# Fitting a nanobody to a carboxyltransferase domain-containing protein

The starting design is a 113-residue nanobody that sits across helices and loops of its target, a carboxyltransferase domain-containing protein from Pseudomonadaceae.

Target sequence (possibly a single domain): RNHHNSVARDSAFEWFSDKKESKKRCTCAWEWLEKHHLRPHSRQLPISNYNELLMFFDHAALGRHEQKAMIQEIKKRWNRQQFDERNADKKQINVMLSKAVIAKLDELAKQHGLKRAQVIETLVRMEAETSAHLAST

Starting nanobody: EVQLVESGGGVVQPGGSLRLSCVASRITFSSMVMAWYRQTPGNQRDWLATISSRGPTLYADSVKGRFTVSRDNAKNTVYLQMNSLRPEDTALYYCRDNFDDYWGQGTLVTVSS

The binder's CDR1 and CDR2 loops follow the target's His36 to His41 stretch, while CDR3 reaches between that stretch and the region around Ala60. Binder residues Tyr37, Thr50 and Asn98 hydrogen-bond to the target's Glu66. Numbering is sequential along each chain, with no antibody scheme applied.

Every structure and binding effect here is computed, so treat them as plausible estimates rather than measurements. Each step mutates the current lead, the best binder so far.

## 1. Ser53Thr/Pro56Tyr

In CDR2, Ser53 grazes the target's His37, and Pro56 its His36. Is Ser53Thr/Pro56Tyr predicted to outperform the starting design?

Result: Yes, by a wide margin, and it becomes the current lead.

Tyr56 lies against the target's Trp32, His36 and Leu38, while Thr53 still only grazes His37. Binder Leu58 leaves target Ala69. The new aromatic packing probably drives the gain, though neither mutation is tested alone.

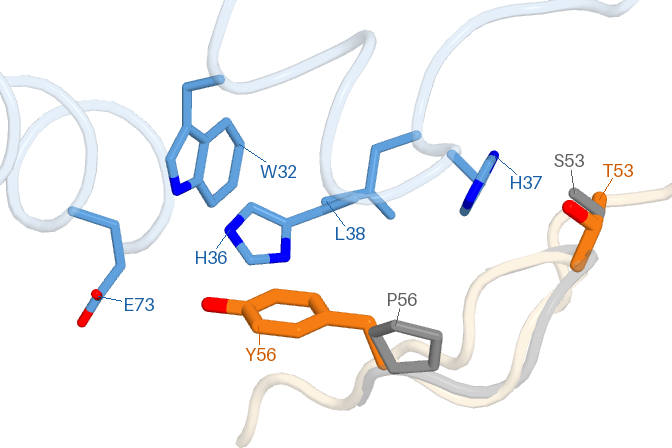
Pro56Tyr and Ser53Thr near target Trp32, His36, His37 and Leu38, with old side chains gray, new ones orange and target residues blue. Here and below, any dashes link polar atoms that lie close in one sampled model; only those that persist from model to model count as bonds in the text.

## 2. Tyr56Asn/Asn98Ile

Tyr56 covers the target's Trp32 patch, and CDR3's Asn98 meets its Leu62 and Glu66. Does Tyr56Asn/Asn98Ile strengthen predicted binding?

Result: No, predicted binding gets far weaker.

The variant has no reliable pose. Giving up both a ring and a hydrogen-bonding amide is a plausible cause.

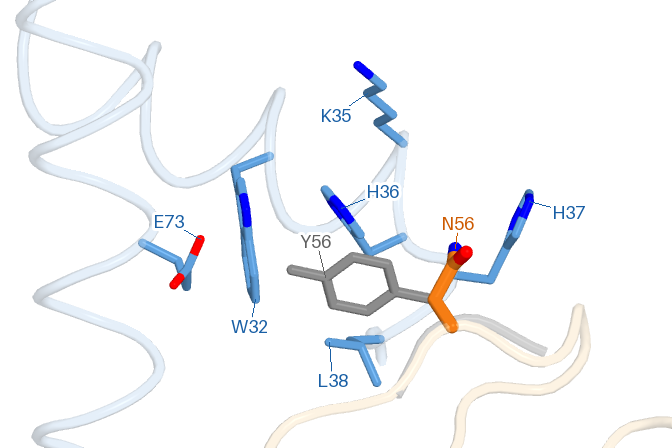
Tyr56Asn beside target Trp32, His36 and Leu38.

## 3. Val33Ile/Tyr56Gly

Val33 in CDR1 and Tyr56 both touch the target's Leu38. Does Val33Ile/Tyr56Gly lose or gain modelled affinity?

Result: It loses a great deal in the model.

Ile33 extends to target Arg39 and Pro40, but Gly56 holds no steady contact, and binder Ser31 leaves target His41. The added packing apparently cannot make up for the missing ring.

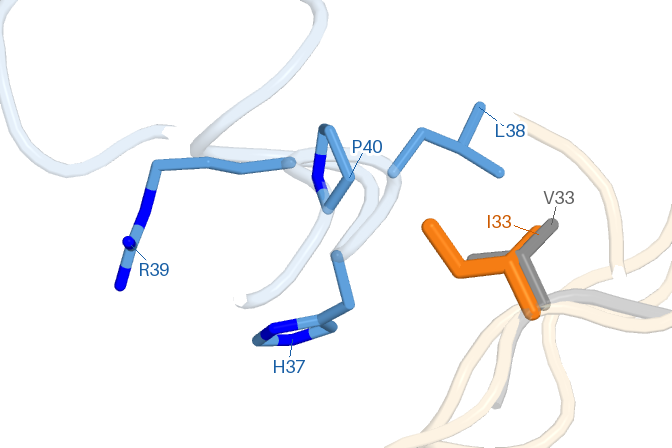
Val33Ile beside target Leu38, Arg39 and Pro40.

## 4. Leu58Ala/Phe99Leu

CDR2's Leu58 rests on the target's Met70, and CDR3's Phe99 nestles among its Leu38, Arg39, Pro40, Phe56 and Ala60. Would Leu58Ala/Phe99Leu make predicted binding worse or better?

Result: Far worse, as computed.

No dependable placement emerges. Shrinking both hydrophobic side chains may leave too little surface buried.

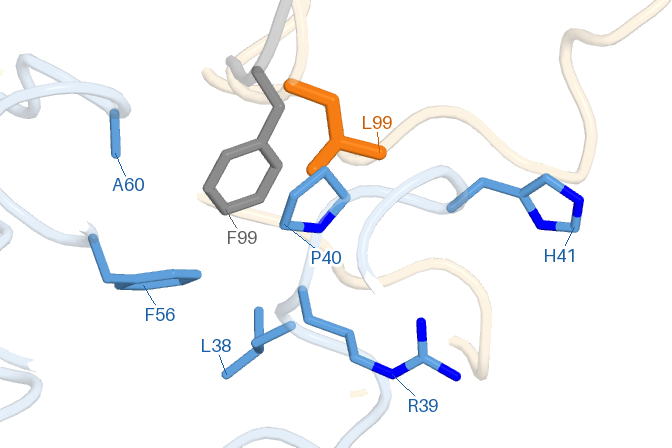
Phe99Leu, overlaid on the earlier pose, near target Leu38, Pro40, Phe56 and Ala60.

## 5. Tyr56Ser/Asn98Lys

Tyr56 leans on the target's Trp32, His36 and Leu38, and Asn98 bonds to its Glu66. Is it true that Tyr56Ser/Asn98Lys leaves modelled binding unaffected?

Result: No, binding is expected to drop sharply.

Lysine could in principle pair with Glu66, but the pose is too uncertain to tell. Losing the ring is again a suspect.

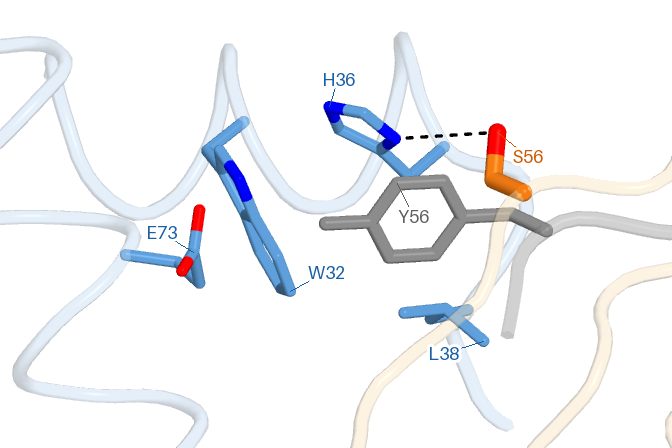
Tyr56Ser near target Trp32, His36 and Leu38.

## 6. Ser52Glu/Phe99His

CDR2's Ser52 hydrogen-bonds to the target's His36 backbone, and Phe99 occupies the pocket between its Leu38 and Phe56. Is Ser52Glu/Phe99His predicted to outperform the current lead?

Result: No, it is predicted to underperform badly.

With no trustworthy pose, the reasons are guesses: glutamate may crowd serine's spot, and histidine may be too polar for the pocket.

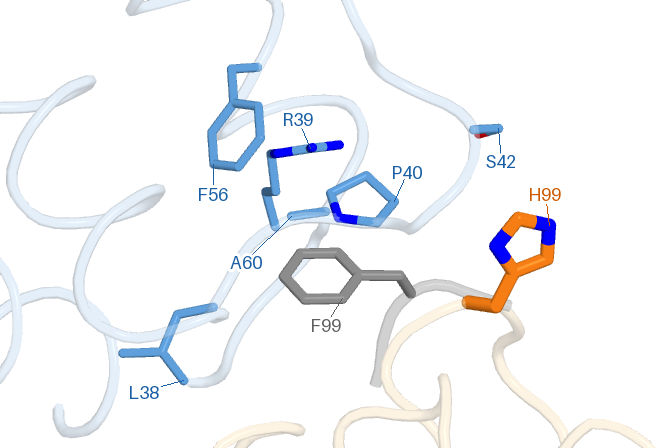
Phe99His, overlaid on the earlier pose, near target Leu38, Pro40 and Phe56.

## 7. Arg54Val/Phe99Leu

CDR2's Arg54 lies against the target's His37, while Phe99 spans from its Leu38 to Ala60. Does Arg54Val/Phe99Leu strengthen computed binding?

Result: No, computed binding gets weaker.

Val54 still touches His37, but Leu99 keeps only target Arg39 and Pro40. Leucine seems too small to span the pocket. The steeper fall in step 4, which shares Phe99Leu, suggests that Leu58Ala costs more than Arg54Val.

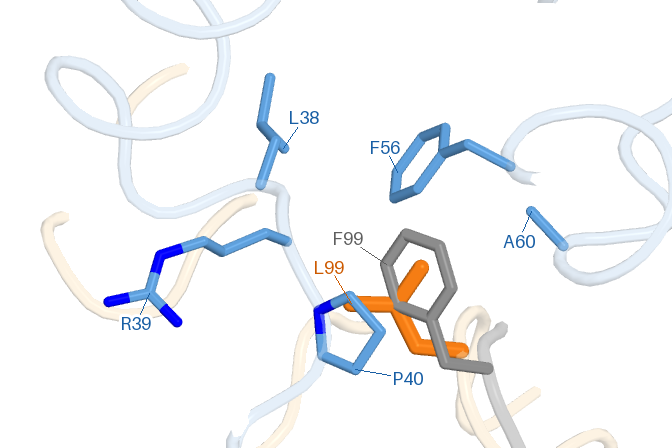
Phe99Leu with target Leu38, Arg39, Pro40, Phe56 and Ala60.

## 8. Val33Gln/Leu58Ile

Val33 touches the target's Leu38, and Leu58 its Met70. Does Val33Gln/Leu58Ile lose or gain predicted affinity?

Result: Predicted affinity falls steeply.

Gln33 trades packing for a hydrogen bond to Leu38's backbone, and Ile58 adds target Ala69. Meanwhile, binder Arg96 loses its bond to target Ala60, and Phe99 leaves target Phe56. The new contacts may come at the price of unseating CDR3.

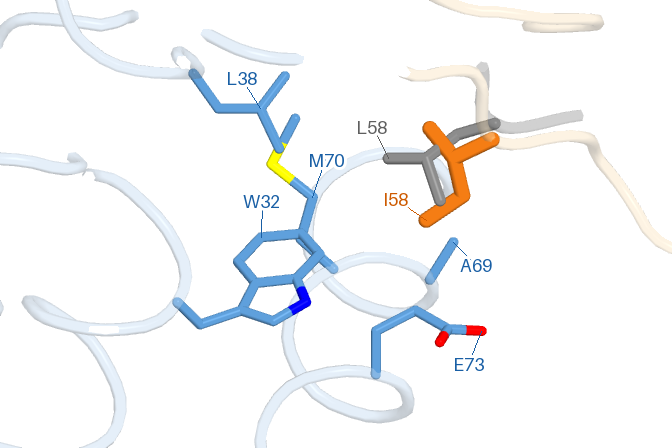
Leu58Ile beside target Ala69, Met70 and Glu73.

## 9. Ser52Thr/Phe99Tyr

Ser52 tucks against the target's His36, His37 and Leu38, and Phe99 reaches its Phe56. Would Ser52Thr/Phe99Tyr make modelled binding worse or better?

Result: Much worse in the model.

Thr52 keeps the His36 bond but loses His37. Tyr99 bonds to Leu38's backbone but leaves target Arg39 and Phe56, and the binder's bonds to the Ala60 and Gly63 backbone vanish. An extra methyl or hydroxyl may be enough to shift a snug fit.

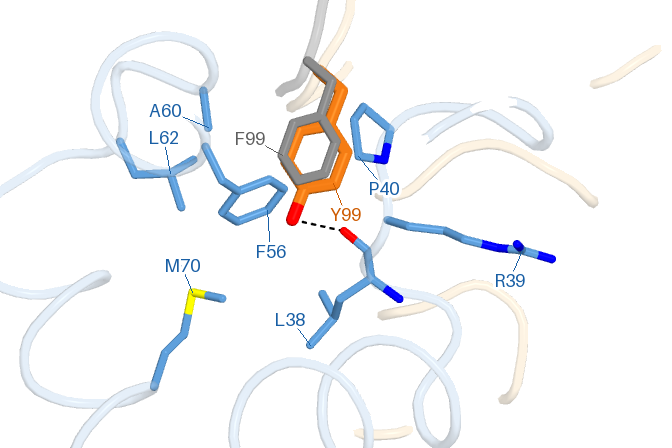
Phe99Tyr among target Leu38, Pro40, Phe56 and Ala60.

## 10. Thr50Ser/Leu58Pro

In CDR2, Thr50 bonds to the target's Glu66 and Leu58 touches its Met70. Is it true that Thr50Ser/Leu58Pro leaves predicted binding unaffected?

Result: No, predicted binding drops heavily.

The variant cannot be placed with confidence. Serine keeps a hydroxyl, so proline distorting the strand seems the likelier cause, though this is untested.

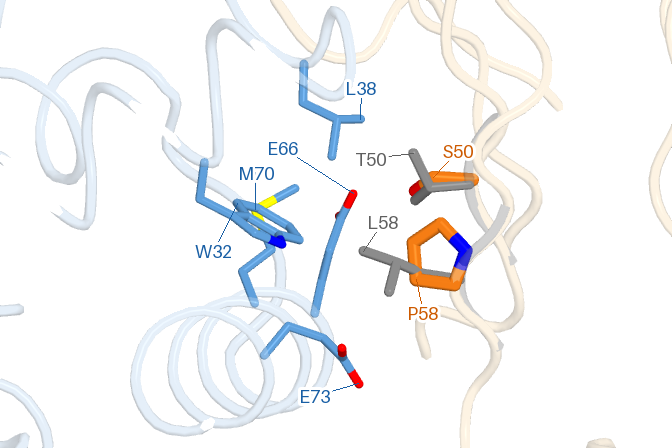
Leu58Pro and Thr50Ser, overlaid on the earlier pose, near target Glu66 and Met70.

## 11. Tyr56Glu/Leu58Ile

Tyr56 covers the target's Trp32, His36 and Leu38, with Leu58 on its Met70. Is Tyr56Glu/Leu58Ile expected to outperform the current lead?

Result: No, it is expected to fall far short.

Glu56 hydrogen-bonds to His36 but abandons Trp32 and Leu38, while Ile58 keeps Met70. A polar contact appears to be a poor substitute for a broad aromatic face.

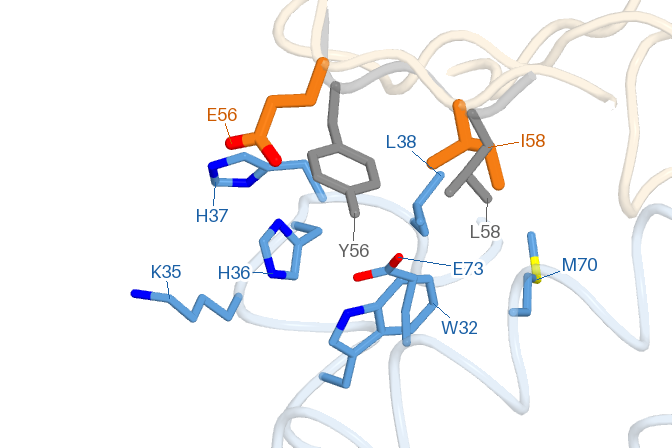
Tyr56Glu and Leu58Ile near target Trp32, His36, Leu38 and Met70.

## 12. Tyr56Gly/Leu58Lys

Tyr56 and Leu58 cover hydrophobic target residues, including Trp32 and Met70. Does Tyr56Gly/Leu58Lys strengthen modelled binding?

Result: No, modelled binding gets much weaker.

No convincing pose is found. Removing the ring and putting a charge beside Met70 probably strips away much of CDR2's packing.

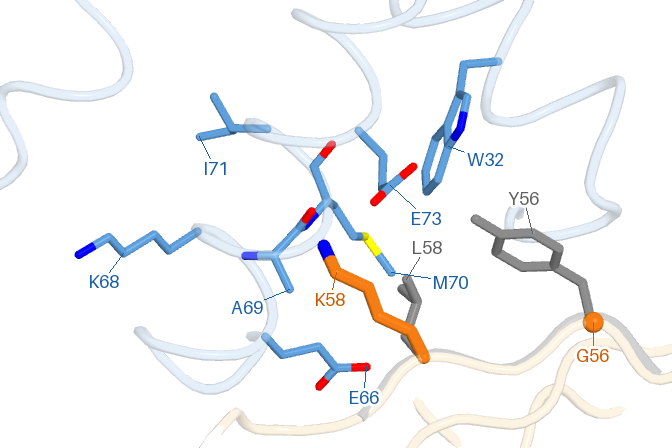
Leu58Lys and Tyr56Gly, overlaid on the earlier pose, near target Trp32, Met70 and Glu73.

## 13. Ser52Leu/Arg96Leu

Ser52 bonds to the target's backbone at His36, and CDR3's Arg96 does so at Ala60 and Ala61. Does Ser52Leu/Arg96Leu lose or gain computed affinity?

Result: The computed loss is large.

The pose is unresolved, but a leucine side chain cannot form these hydrogen bonds, which could explain the drop.

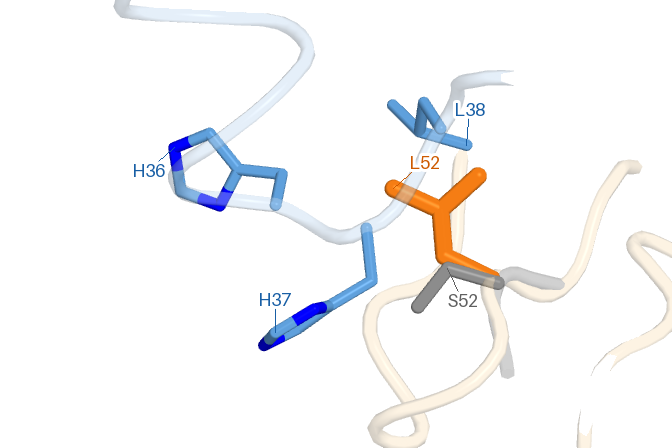
Ser52Leu, overlaid on the earlier pose, beside target His36, His37 and Leu38.

## 14. Ser52Thr/Tyr56Thr

Ser52 and Tyr56 both meet the target's His36 and Leu38. Would Ser52Thr/Tyr56Thr make predicted binding worse or better?

Result: Far worse, by prediction.

There are no reliable contacts to inspect. Threonine may be too bulky at position 52, too small at 56, or both.

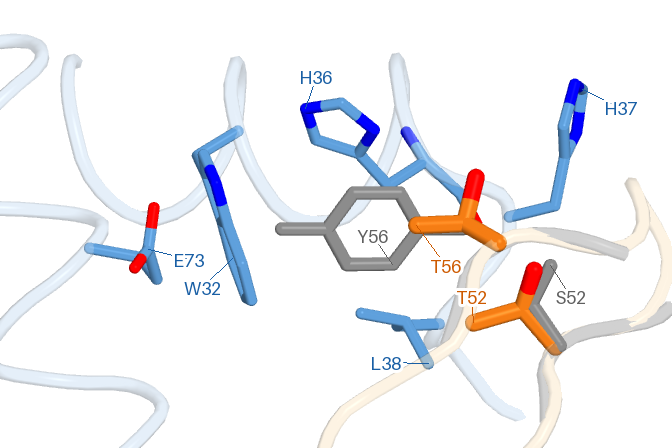
Tyr56Thr and Ser52Thr, overlaid on the earlier pose, near target Trp32, His36 and Leu38.

## 15. Ser31Arg/Phe99Trp

CDR1's Ser31 touches the target's His41, and Phe99 sits between its Leu38 and Phe56. Is it true that Ser31Arg/Phe99Trp leaves modelled binding unaffected?

Result: No, modelled binding rises, and this variant becomes the current lead.

Arg31 adds a hydrogen bond to His41. Trp99 keeps phenylalanine's contacts, bonds to Leu38's backbone and takes over target Leu62 from binder Asn98. Thr53 also gains a backbone bond to target His37. Tryptophan seems to add a hydrogen bond without sacrificing packing, unlike tyrosine, though Arg31 may share the credit.

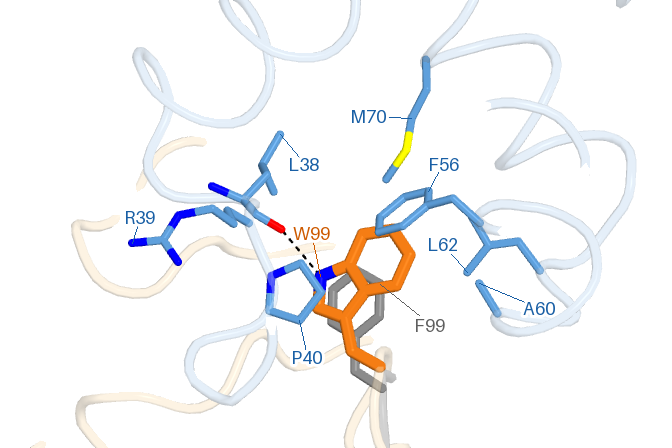
Phe99Trp among target Leu38, Pro40, Phe56, Ala60 and Leu62.

## 16. Thr53Leu/Leu58Val

Thr53 bonds backbone to backbone with the target's His37, and Leu58 now touches its Met70 and Glu73. Is Thr53Leu/Leu58Val predicted to outperform the current lead?

Result: No, it is predicted to underperform greatly.

Leu53 rests on His37 without the bond, and Val58 merely brushes target Ala69. Valine's shorter reach and the lost bond may both contribute.

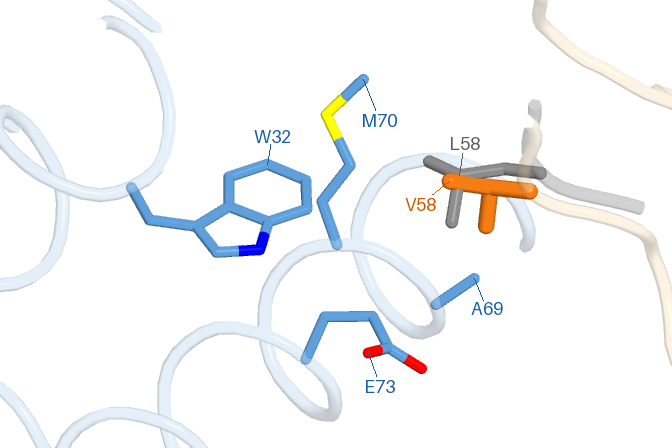
Leu58Val near target Ala69, Met70 and Glu73.

## The best design

The overall best carries Ser31Arg/Ser53Thr/Pro56Tyr/Phe99Trp, from steps 1 and 15. Its interface is confidently modelled, and it is predicted to bind far better than the start.

Final sequence: EVQLVESGGGVVQPGGSLRLSCVASRITFSRMVMAWYRQTPGNQRDWLATISTRGYTLYADSVKGRFTVSRDNAKNTVYLQMNSLRPEDTALYYCRDNWDDYWGQGTLVTVSS

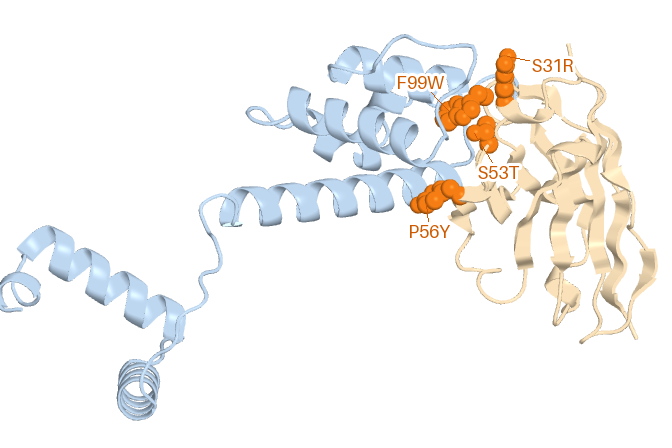
The final complex, with the target pale blue, the binder pale orange and side chains that differ from the start as orange spheres.

## What this target wants

The predictions favor large aromatics at two binder positions: tyrosine at 56, against the target's Trp32, His36 and Leu38, and tryptophan at 99, in the pocket lined by its Leu38, Pro40, Phe56, Ala60 and Leu62. They also favor leucine at 58 to reach target Met70, a compact valine at 33 and a small serine at 52.

Hydrogen bonds surround this core. In the best design, binder Tyr37, Thr50 and Asn98 engage target Glu66, Arg96 holds the Ala60 backbone, Thr53 pairs with the His37 backbone, and Arg31 meets His41.

Because the mutations come in pairs, single-position lessons remain inferences. Still, the predictions argue against removing the ring at 56, shrinking 58 or 99, enlarging 52, or buying a new hydrogen bond at the expense of hydrophobic packing.